Edits to a minibinder against Thermonema CheW

The target was the chemotaxis protein CheW from Thermonema: MDSKQPFQTEANMPEETHLRVQLICLQVGKEYYALPIEQVKEIVTLHHITPVPLTRQFVLGVTNIRGNIIPIIQAERLFETLATEQNDDSPHKPFVIVIDGKNYLLGVLVHRLPETLNVKEKDIDRSPHIIQSEVGDQSYIKGIIRLPNRMVVLLDFHQLVESELMNQMVID

The starting design was a 64-residue minibinder: SIYQPKPSELPEYIRRRLREEYGLTDEDIDNLEPVFAYDENGNYAFWAMFRGRLIILTGKEEEQ

In silico complex, binder last:
Amino acid sequence: MDSKQPFQTEANMPEETHLRVQLICLQVGKEYYALPIEQVKEIVTLHHITPVPLTRQFVLGVTNIRGNIIPIIQAERLFETLATEQNDDSPHKPFVIVIDGKNYLLGVLVHRLPETLNVKEKDIDRSPHIIQSEVGDQSYIKGIIRLPNRMVVLLDFHQLVESELMNQMVID
Amino acid sequence: SIYQPKPSELPEYIRRRLREEYGLTDEDIDNLEPVFAYDENGNYAFWAMFRGRLIILTGKEEEQ
């Protein structure tokens, strides 16, 4: 072998190119959001809600899903800070995304069936400056995923719930 | 059927969770304006706002 250095690099692939992230993608109005699938216990059709007359405007009521009493909130109320468009009033079947929190289960009412979205970690733009310029500076915004026909905002849903409910109390 | 309690004293199992999981004092708990719903099997949901923090509890009433 003469003086040229043969490259001995074919075995060293970057690990991050193999990471896959499973997300639940939902539509609220005209905006698309995603959350890690690990934060979702299940997605069900809402058949019945028991109104709670003492509930503040944020919670619609409760429902029983397989022996769990779960409070139900509207996705539109949860995403008010992020929303920049008029509400979507298209008729749709109500679905509930059941969020598995540390101490609770919480149902988020959406009007379109959520989709599963599979992406590679490298396809998630996590640059803080890009997030701030395109969406906002809230800490629960974890990234942006650009698809051919839409932009999807990746959120940490546990942080979103706590942050946005605090905002509702202050604005009252 | 789902029951919603009278505005009376919260059950001790709820008060215990509030102390242990959220660090509230008994005075804090007494000043909450909670929503509490439960059924005949002891399944429940509870939520309240406290100093800008959402408190949510769900579960089933534990045996003593």
């Amino acid at each position: 072998m003469d003086s040229k250095q043969p490259f001995q690099t074919e075995a060293n692939m970057p690990e991050e190119t193999h990471l896959r992230v499973q997300l639940i993608c939902l539509q609220v109005g005209k905006e698309y959001y995603a959350l890690p699938i690990e934060q979702v216990k299940e997605i069900v059709t809402l058949h019945h809600i028991t109104p709670v007359p003492l509930t503040r405007q944020f919670v619609l009521g409760v429902t029983n899903i397989r022996g769990n009493i779960i409070p139900i909130i509207q996705a539109e109320r949860l995403f008010e800070t992020l929303a920049t468009e008029q509400n979507d009033d298209s008729p749709h079947k109500p679905f509930v995304i059941v969020i598995d929190g540390k101490n609770y289960l919480l149902g988020v009412l959406v009007h379109r069936l959520p989709e599963t979205l599979n992406v590679k970690e490298k396809d998630i733009d996590r640059s803080p400056h890009i997030i701030q310029s395109e969406v906002g500076d809230q800490s629960y915004i974890k990234g942006i995923i650009r698809l051919p026909n839409r932009m999807v905002v990746l959120l940490d849903f546990h942080q979103l719930v706590e942050s946005e409910l605090m905002n509702q109390m202050v604005i009252d | 059927s789902i029951y919603q309690p009278k505005p009376s004293e919260l059950p001790e199992y709820i008060r215990r969770r509030l102390r242990e999981e959220y660090g509230l004092t008994d005075e804090d708990i007494d000043n909450l304006e909670p929503v509490f719903a439960y059924d005949e099997n002891g399944n429940y949901a509870f939520w309240a706002m406290f100093r800008g923090r959402l408190i949510i509890l769900t579960g089933k009433e534990e045996e003593q």

The site on the target combined a nonpolar patch (Val52, Phe58, Val59, Val62, Ile69, Pro71, Ile73), the stretch from Asn103 to Leu106, and a helical region around Met166. The binder faced it with three strands, a helix and its N-terminal loop. All structures and binding effects described here were inferred by computation, not observed.

The first mutant, I56S, came out far behind the starting design in the prediction. Ile56, on the binder's third strand, had packed against the target's Tyr104 and Leu106, and with serine the model found no reliable pose. A small polar side chain probably could not cover that nonpolar surface.

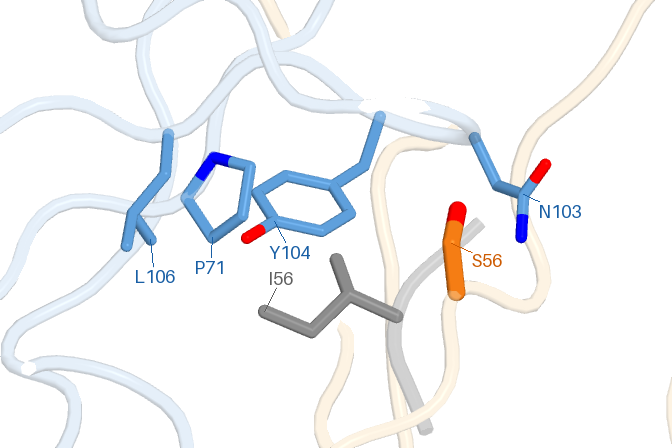
I56S laid onto the earlier pose near target Pro71, Tyr104 and Leu106, with the old side chain gray, the new one orange and target residues blue. These views use one predicted model apiece and draw its polar contacts as dashes; the text follows the consensus of the predictions, so the two can differ.

Q4V with A37R was predicted to be deleterious. Gln4, in the binder's N-terminal loop, had hydrogen-bonded to the backbone of target Pro51 and touched Val52 and Pro53, while Ala37 on the first strand lay against target Val62. No dependable pose remained. Valine cannot make that side-chain bond and arginine may crowd Val62, but the effects were not separated.

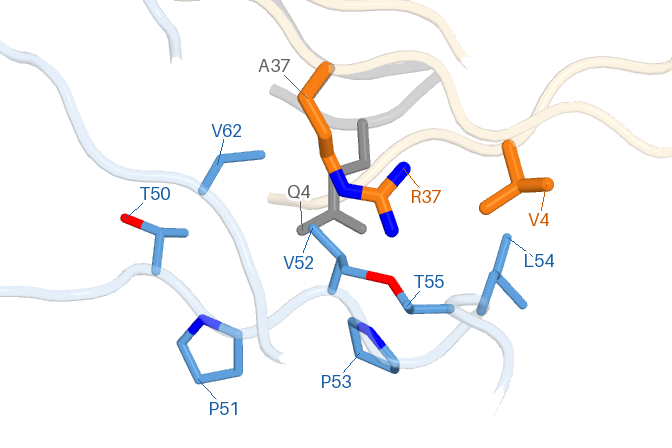
Q4V and A37R laid onto the earlier pose near target Pro51, Val52, Pro53 and Val62.

V35D came out ahead in the prediction and became the working design. On the first strand, Val35 had rested on target Val52, whereas aspartate only grazed Thr55. The binder's Gln4 also left Val52. These contacts did not explain the gain.

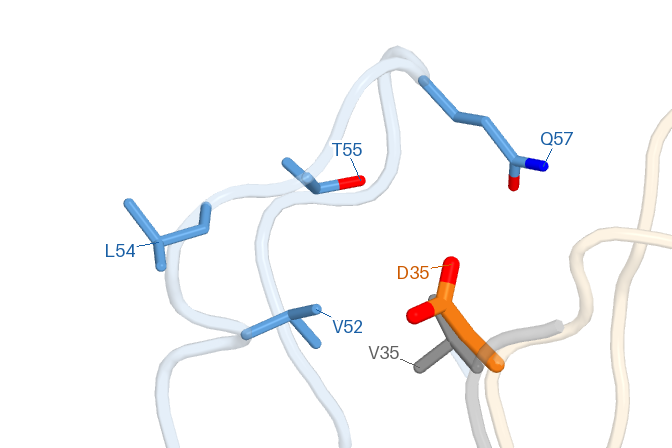
V35D near target Val52 and Thr55.

Adding M49R and L54A made the binder more likely to bind, by the model, and both were kept. On the second strand, Arg49 preserved methionine's packing on target Met166 and added a hydrogen bond to its backbone. On the third, Ala54 still touched target Phe58 and Met166, as leucine had. The binder's Trp47 gained target Phe58, and Gln4 reached target Arg56. The new bond or the reduced bulk may have helped, but neither edit was tested alone.

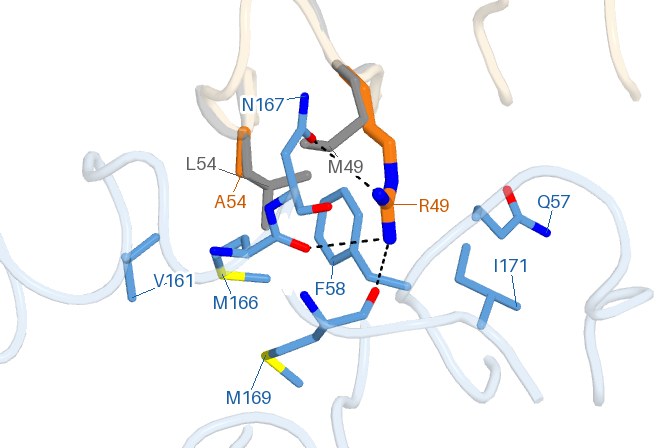
M49R and L54A near target Phe58, Met166 and Met169.

D35N with R51W fell behind the working design in the prediction. Asp35 had just brushed target Gln57, and asparagine held no lasting contact. Binder loop position 51 had none as either arginine or tryptophan. Both edits removed a charge, but the contacts left the cause open.

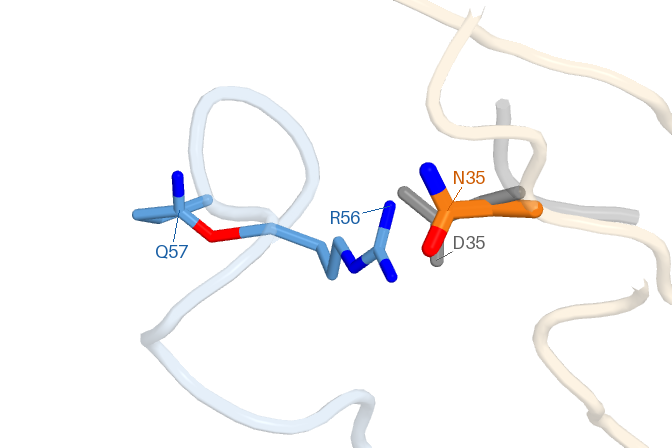
D35N near target Arg56 and Gln57.

R49D was predicted to be deleterious. The binder lost arginine's hydrogen bond and packing with target Met166, and the aspartate lay against target Arg56, which Gln4 no longer touched. Reaching the Met166 region apparently mattered more than placing an opposite charge beside Arg56.

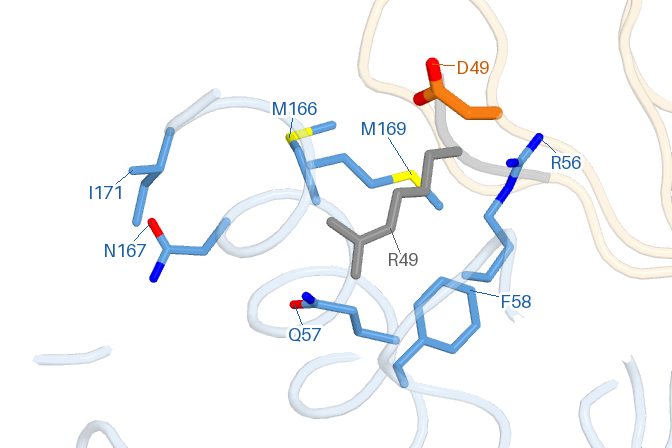
R49D near target Arg56 and Met166.

I56V left the binder much less likely to bind, by the model. Isoleucine had spanned target Phe58, Tyr104 and Leu106, but valine reached only Tyr104, and the binder's N-terminal loop lost contacts too. Together with the serine result, this suggested that the position needed isoleucine's length as well as its nonpolar character.

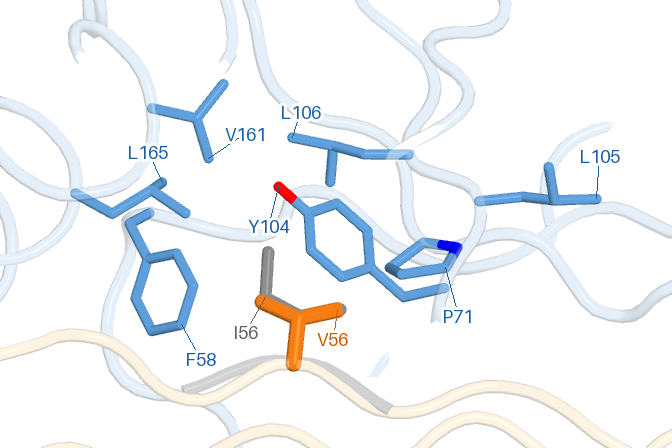
I56V near target Phe58, Tyr104 and Leu106.

The N43R mutant came out behind in the prediction. Asn43, on the second strand, had hydrogen-bonded to the backbone of target Gly67 and packed on Ile69. Arginine retained the bond but packed on Gly67 instead, plausibly a poorer surface because glycine has no side chain.

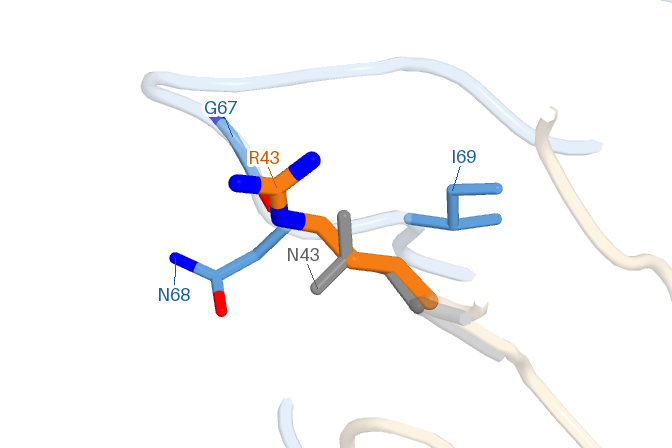
N43R near target Gly67 and Ile69.

D39E was predicted to be beneficial and joined the working design. Asp39, on the first strand, had touched target Ile69, while glutamate had no persistent contact. The pose shifted, however, bringing the binder's Phe36 onto target Val52 and Val62 and its Tyr38 onto Thr50. Meanwhile the binder's Gln4, Ala37 and Asn43 lost their packing on Arg56, Val62 and Ile69, respectively. The benefit probably came indirectly, from seating aromatic rings on the nonpolar patch.

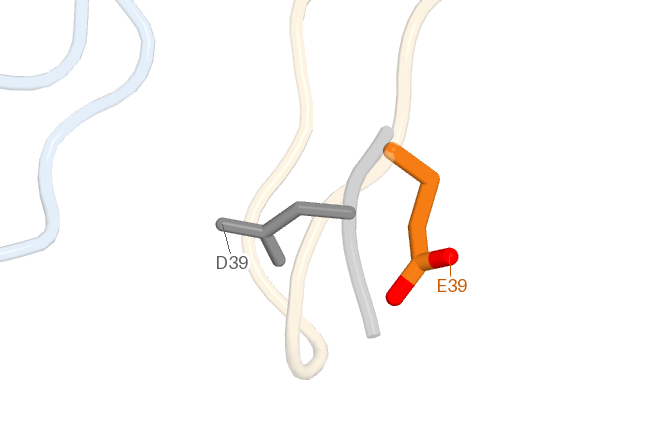
D39E with the old binder laid onto the new pose and no target residue close enough to draw.

R17L came out far behind in the prediction. From the binder's helix, Arg17 had hydrogen-bonded to the backbone of target Asn103, which a leucine side chain cannot do. Leucine made no stable contact, and the binder's Trp47 slipped off target Phe58. The bond seemed to help anchor the pose.

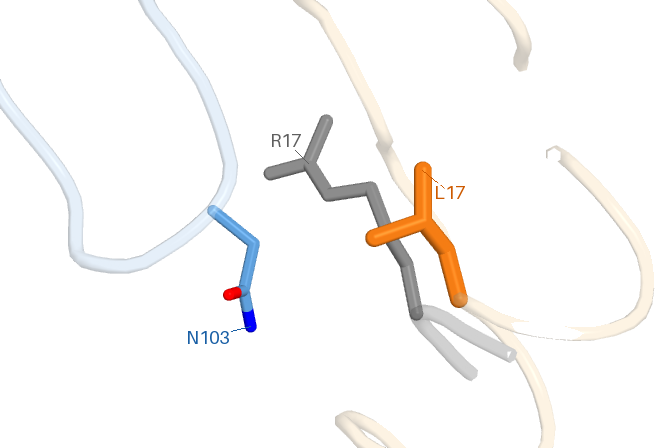
R17L near target Asn103.

The model judged W47L strongly deleterious. Trp47, on the second strand, had covered target Phe58, Val59, Pro71, Ile73, Leu106 and Met166, and leucine retained only Pro71. Added packing by the binder's Phe36, Asn43 and Ala54 did not compensate. The hollow apparently called for a broad ring system.

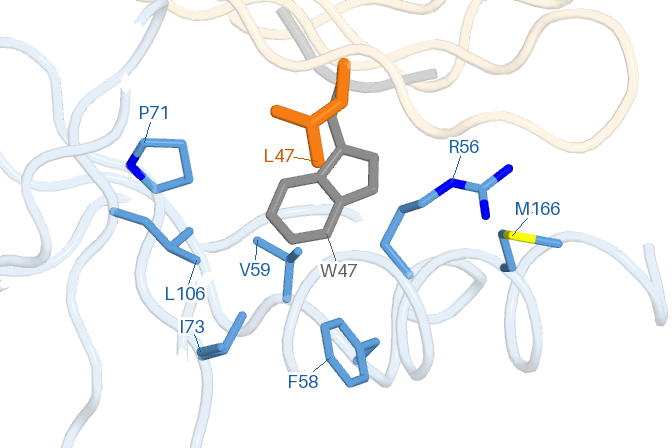
W47L near target Phe58, Val59, Pro71, Ile73, Leu106 and Met166.

With A54M, the binder was far less likely to bind, by the model. Alanine had lightly touched target Val161 and Met166. Methionine packed on Leu165, and the binder's Trp47 also moved onto Leu165, losing Ile73 and Met166. The added bulk may have unseated the tryptophan, a reading consistent with the earlier gain that included L54A.

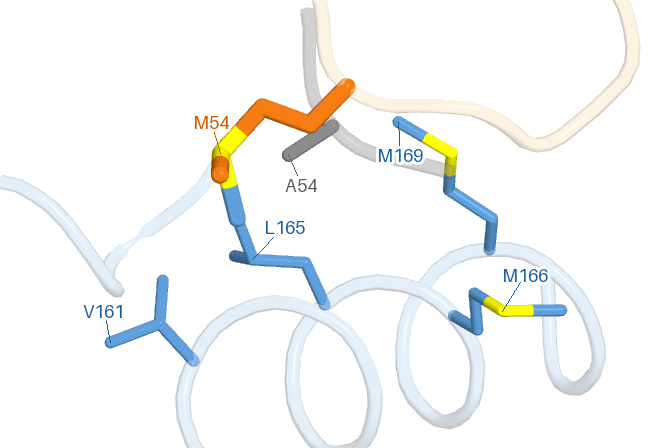
A54M near target Val161, Leu165 and Met166.

Y3K was predicted to be deleterious. Neither side chain at this binder loop position stayed in contact with the target, yet the pose moved. Despite gains elsewhere, including a hydrogen bond from binder Glu21 to target Asn103, Tyr38 left target Thr50 and Trp47 left Met166. Any effect appeared to be indirect.

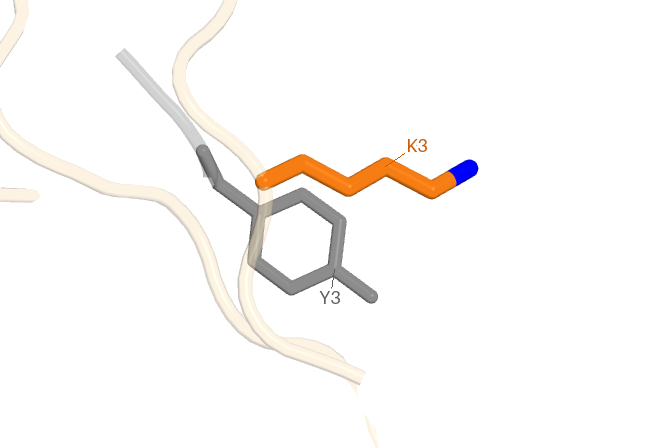
Y3K, with no target residue close enough to draw.

W47Y with G52L finished far behind in the prediction, and no trustworthy pose emerged. Tyrosine replaced the binder's broadly packed tryptophan, while leucine replaced a loop glycine that had skimmed target Ser163, Glu164 and Asn167. A smaller ring or a more constrained turn could each have contributed.

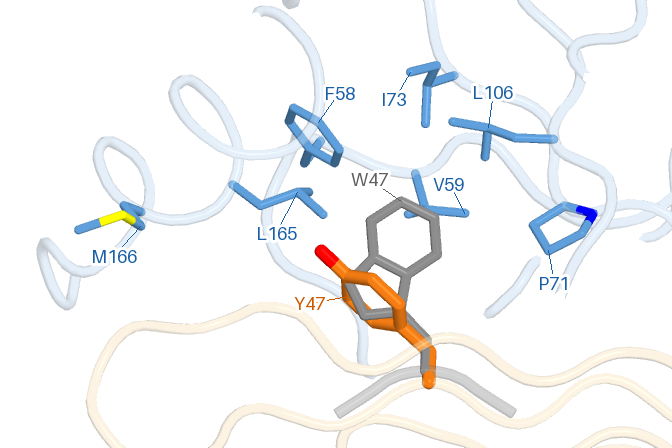
W47Y near target Phe58, Val59, Pro71, Ile73, Leu106 and Met166.

S1K with E21V made binding less likely, by the model. The binder's first residue had no regular contact before or after, and Val21 in the helix packed on target Asn103 as glutamate had. Farther away, the binder's Trp47 traded Ile73 and Met166 for Leu165, and its Glu40 left target Ile69. Neither edit could be singled out as the cause.

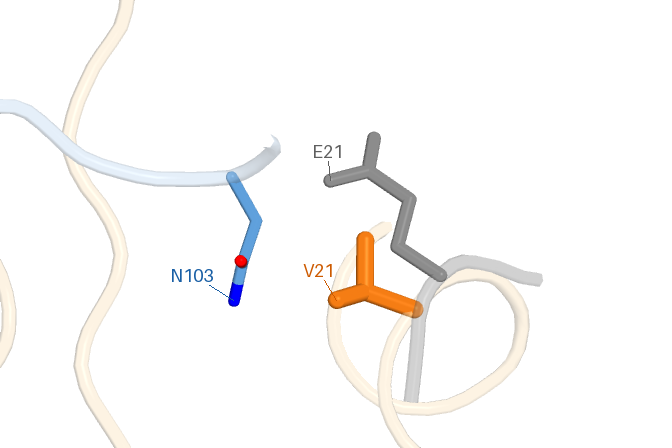
E21V near target Asn103.

A45I was predicted to be strongly deleterious. Ala45, on the second strand, had sat against target Ile69 and Pro71. Isoleucine kept those and added Val62, but the binder's Phe36 lost Val62 and its Tyr38 lost Thr50. The larger side chain seemed to displace the aromatic packing gained with D39E.

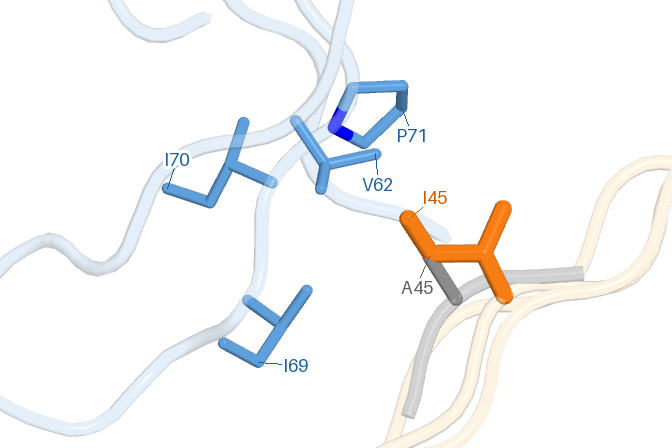
A45I near target Val62, Ile69 and Pro71.

W47Y alone came out far behind in the prediction. In place of tryptophan's extensive packing, tyrosine made only glancing contact with target Phe58 and Leu165. Being aromatic was evidently not enough. This edit sufficed for a large predicted loss, leaving the earlier role of G52L unresolved.

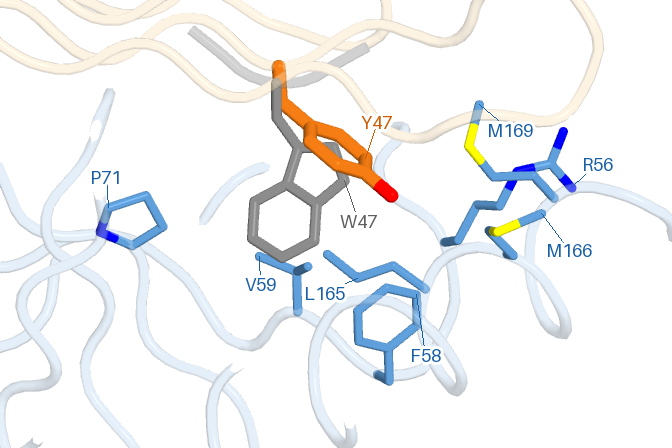
W47Y near target Phe58, Pro71, Leu165 and Met166.

The best design carried V35D, D39E, M49R and L54A, and came out far ahead of the start in the prediction: SIYQPKPSELPEYIRRRLREEYGLTDEDIDNLEPDFAYEENGNYAFWARFRGRAIILTGKEEEQ

Its interface was modelled with confidence. The binder's Asp35 now formed a salt bridge with target Arg56, a possible reason to favor an acid there. Arg49 packed on target Asn167 and Met169 without its earlier hydrogen bond, and sat near the like charge of Arg56. The binder's Glu40 hydrogen-bonded to target Asn64, and its Thr58 to the backbones of Asn103 and Leu105.

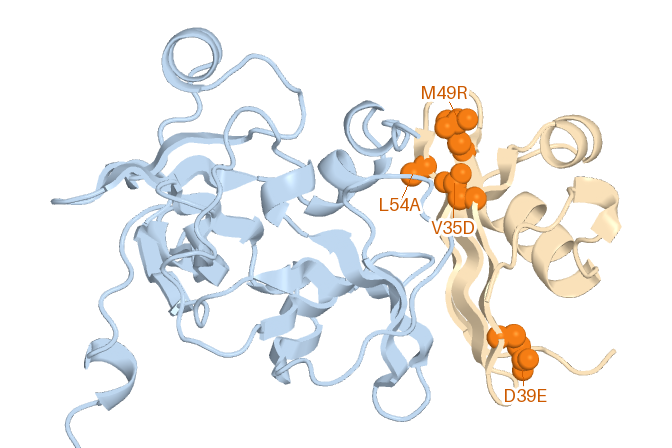
The final complex, with the target pale blue, the binder pale orange and side chains that differ from the start as orange spheres.

For this target, the predictions favored a closely fitted nonpolar core: tryptophan at binder position 47 across the hollow around target Pro71, and isoleucine at 56 against Tyr104. They favored alanine at 45 and 54, and glutamate at 39, with which the binder's Phe36 and Tyr38 settled on the target. At the rim they favored Arg17 and Asn43 bonding to the target backbone, Asp35 near target Arg56, and the long side chain of Arg49 reaching toward Met169. They disfavored shrinking binder positions 47 or 56, enlarging 45 or 54, losing the Arg17 bond, and placing arginine at 43 or aspartate at 49.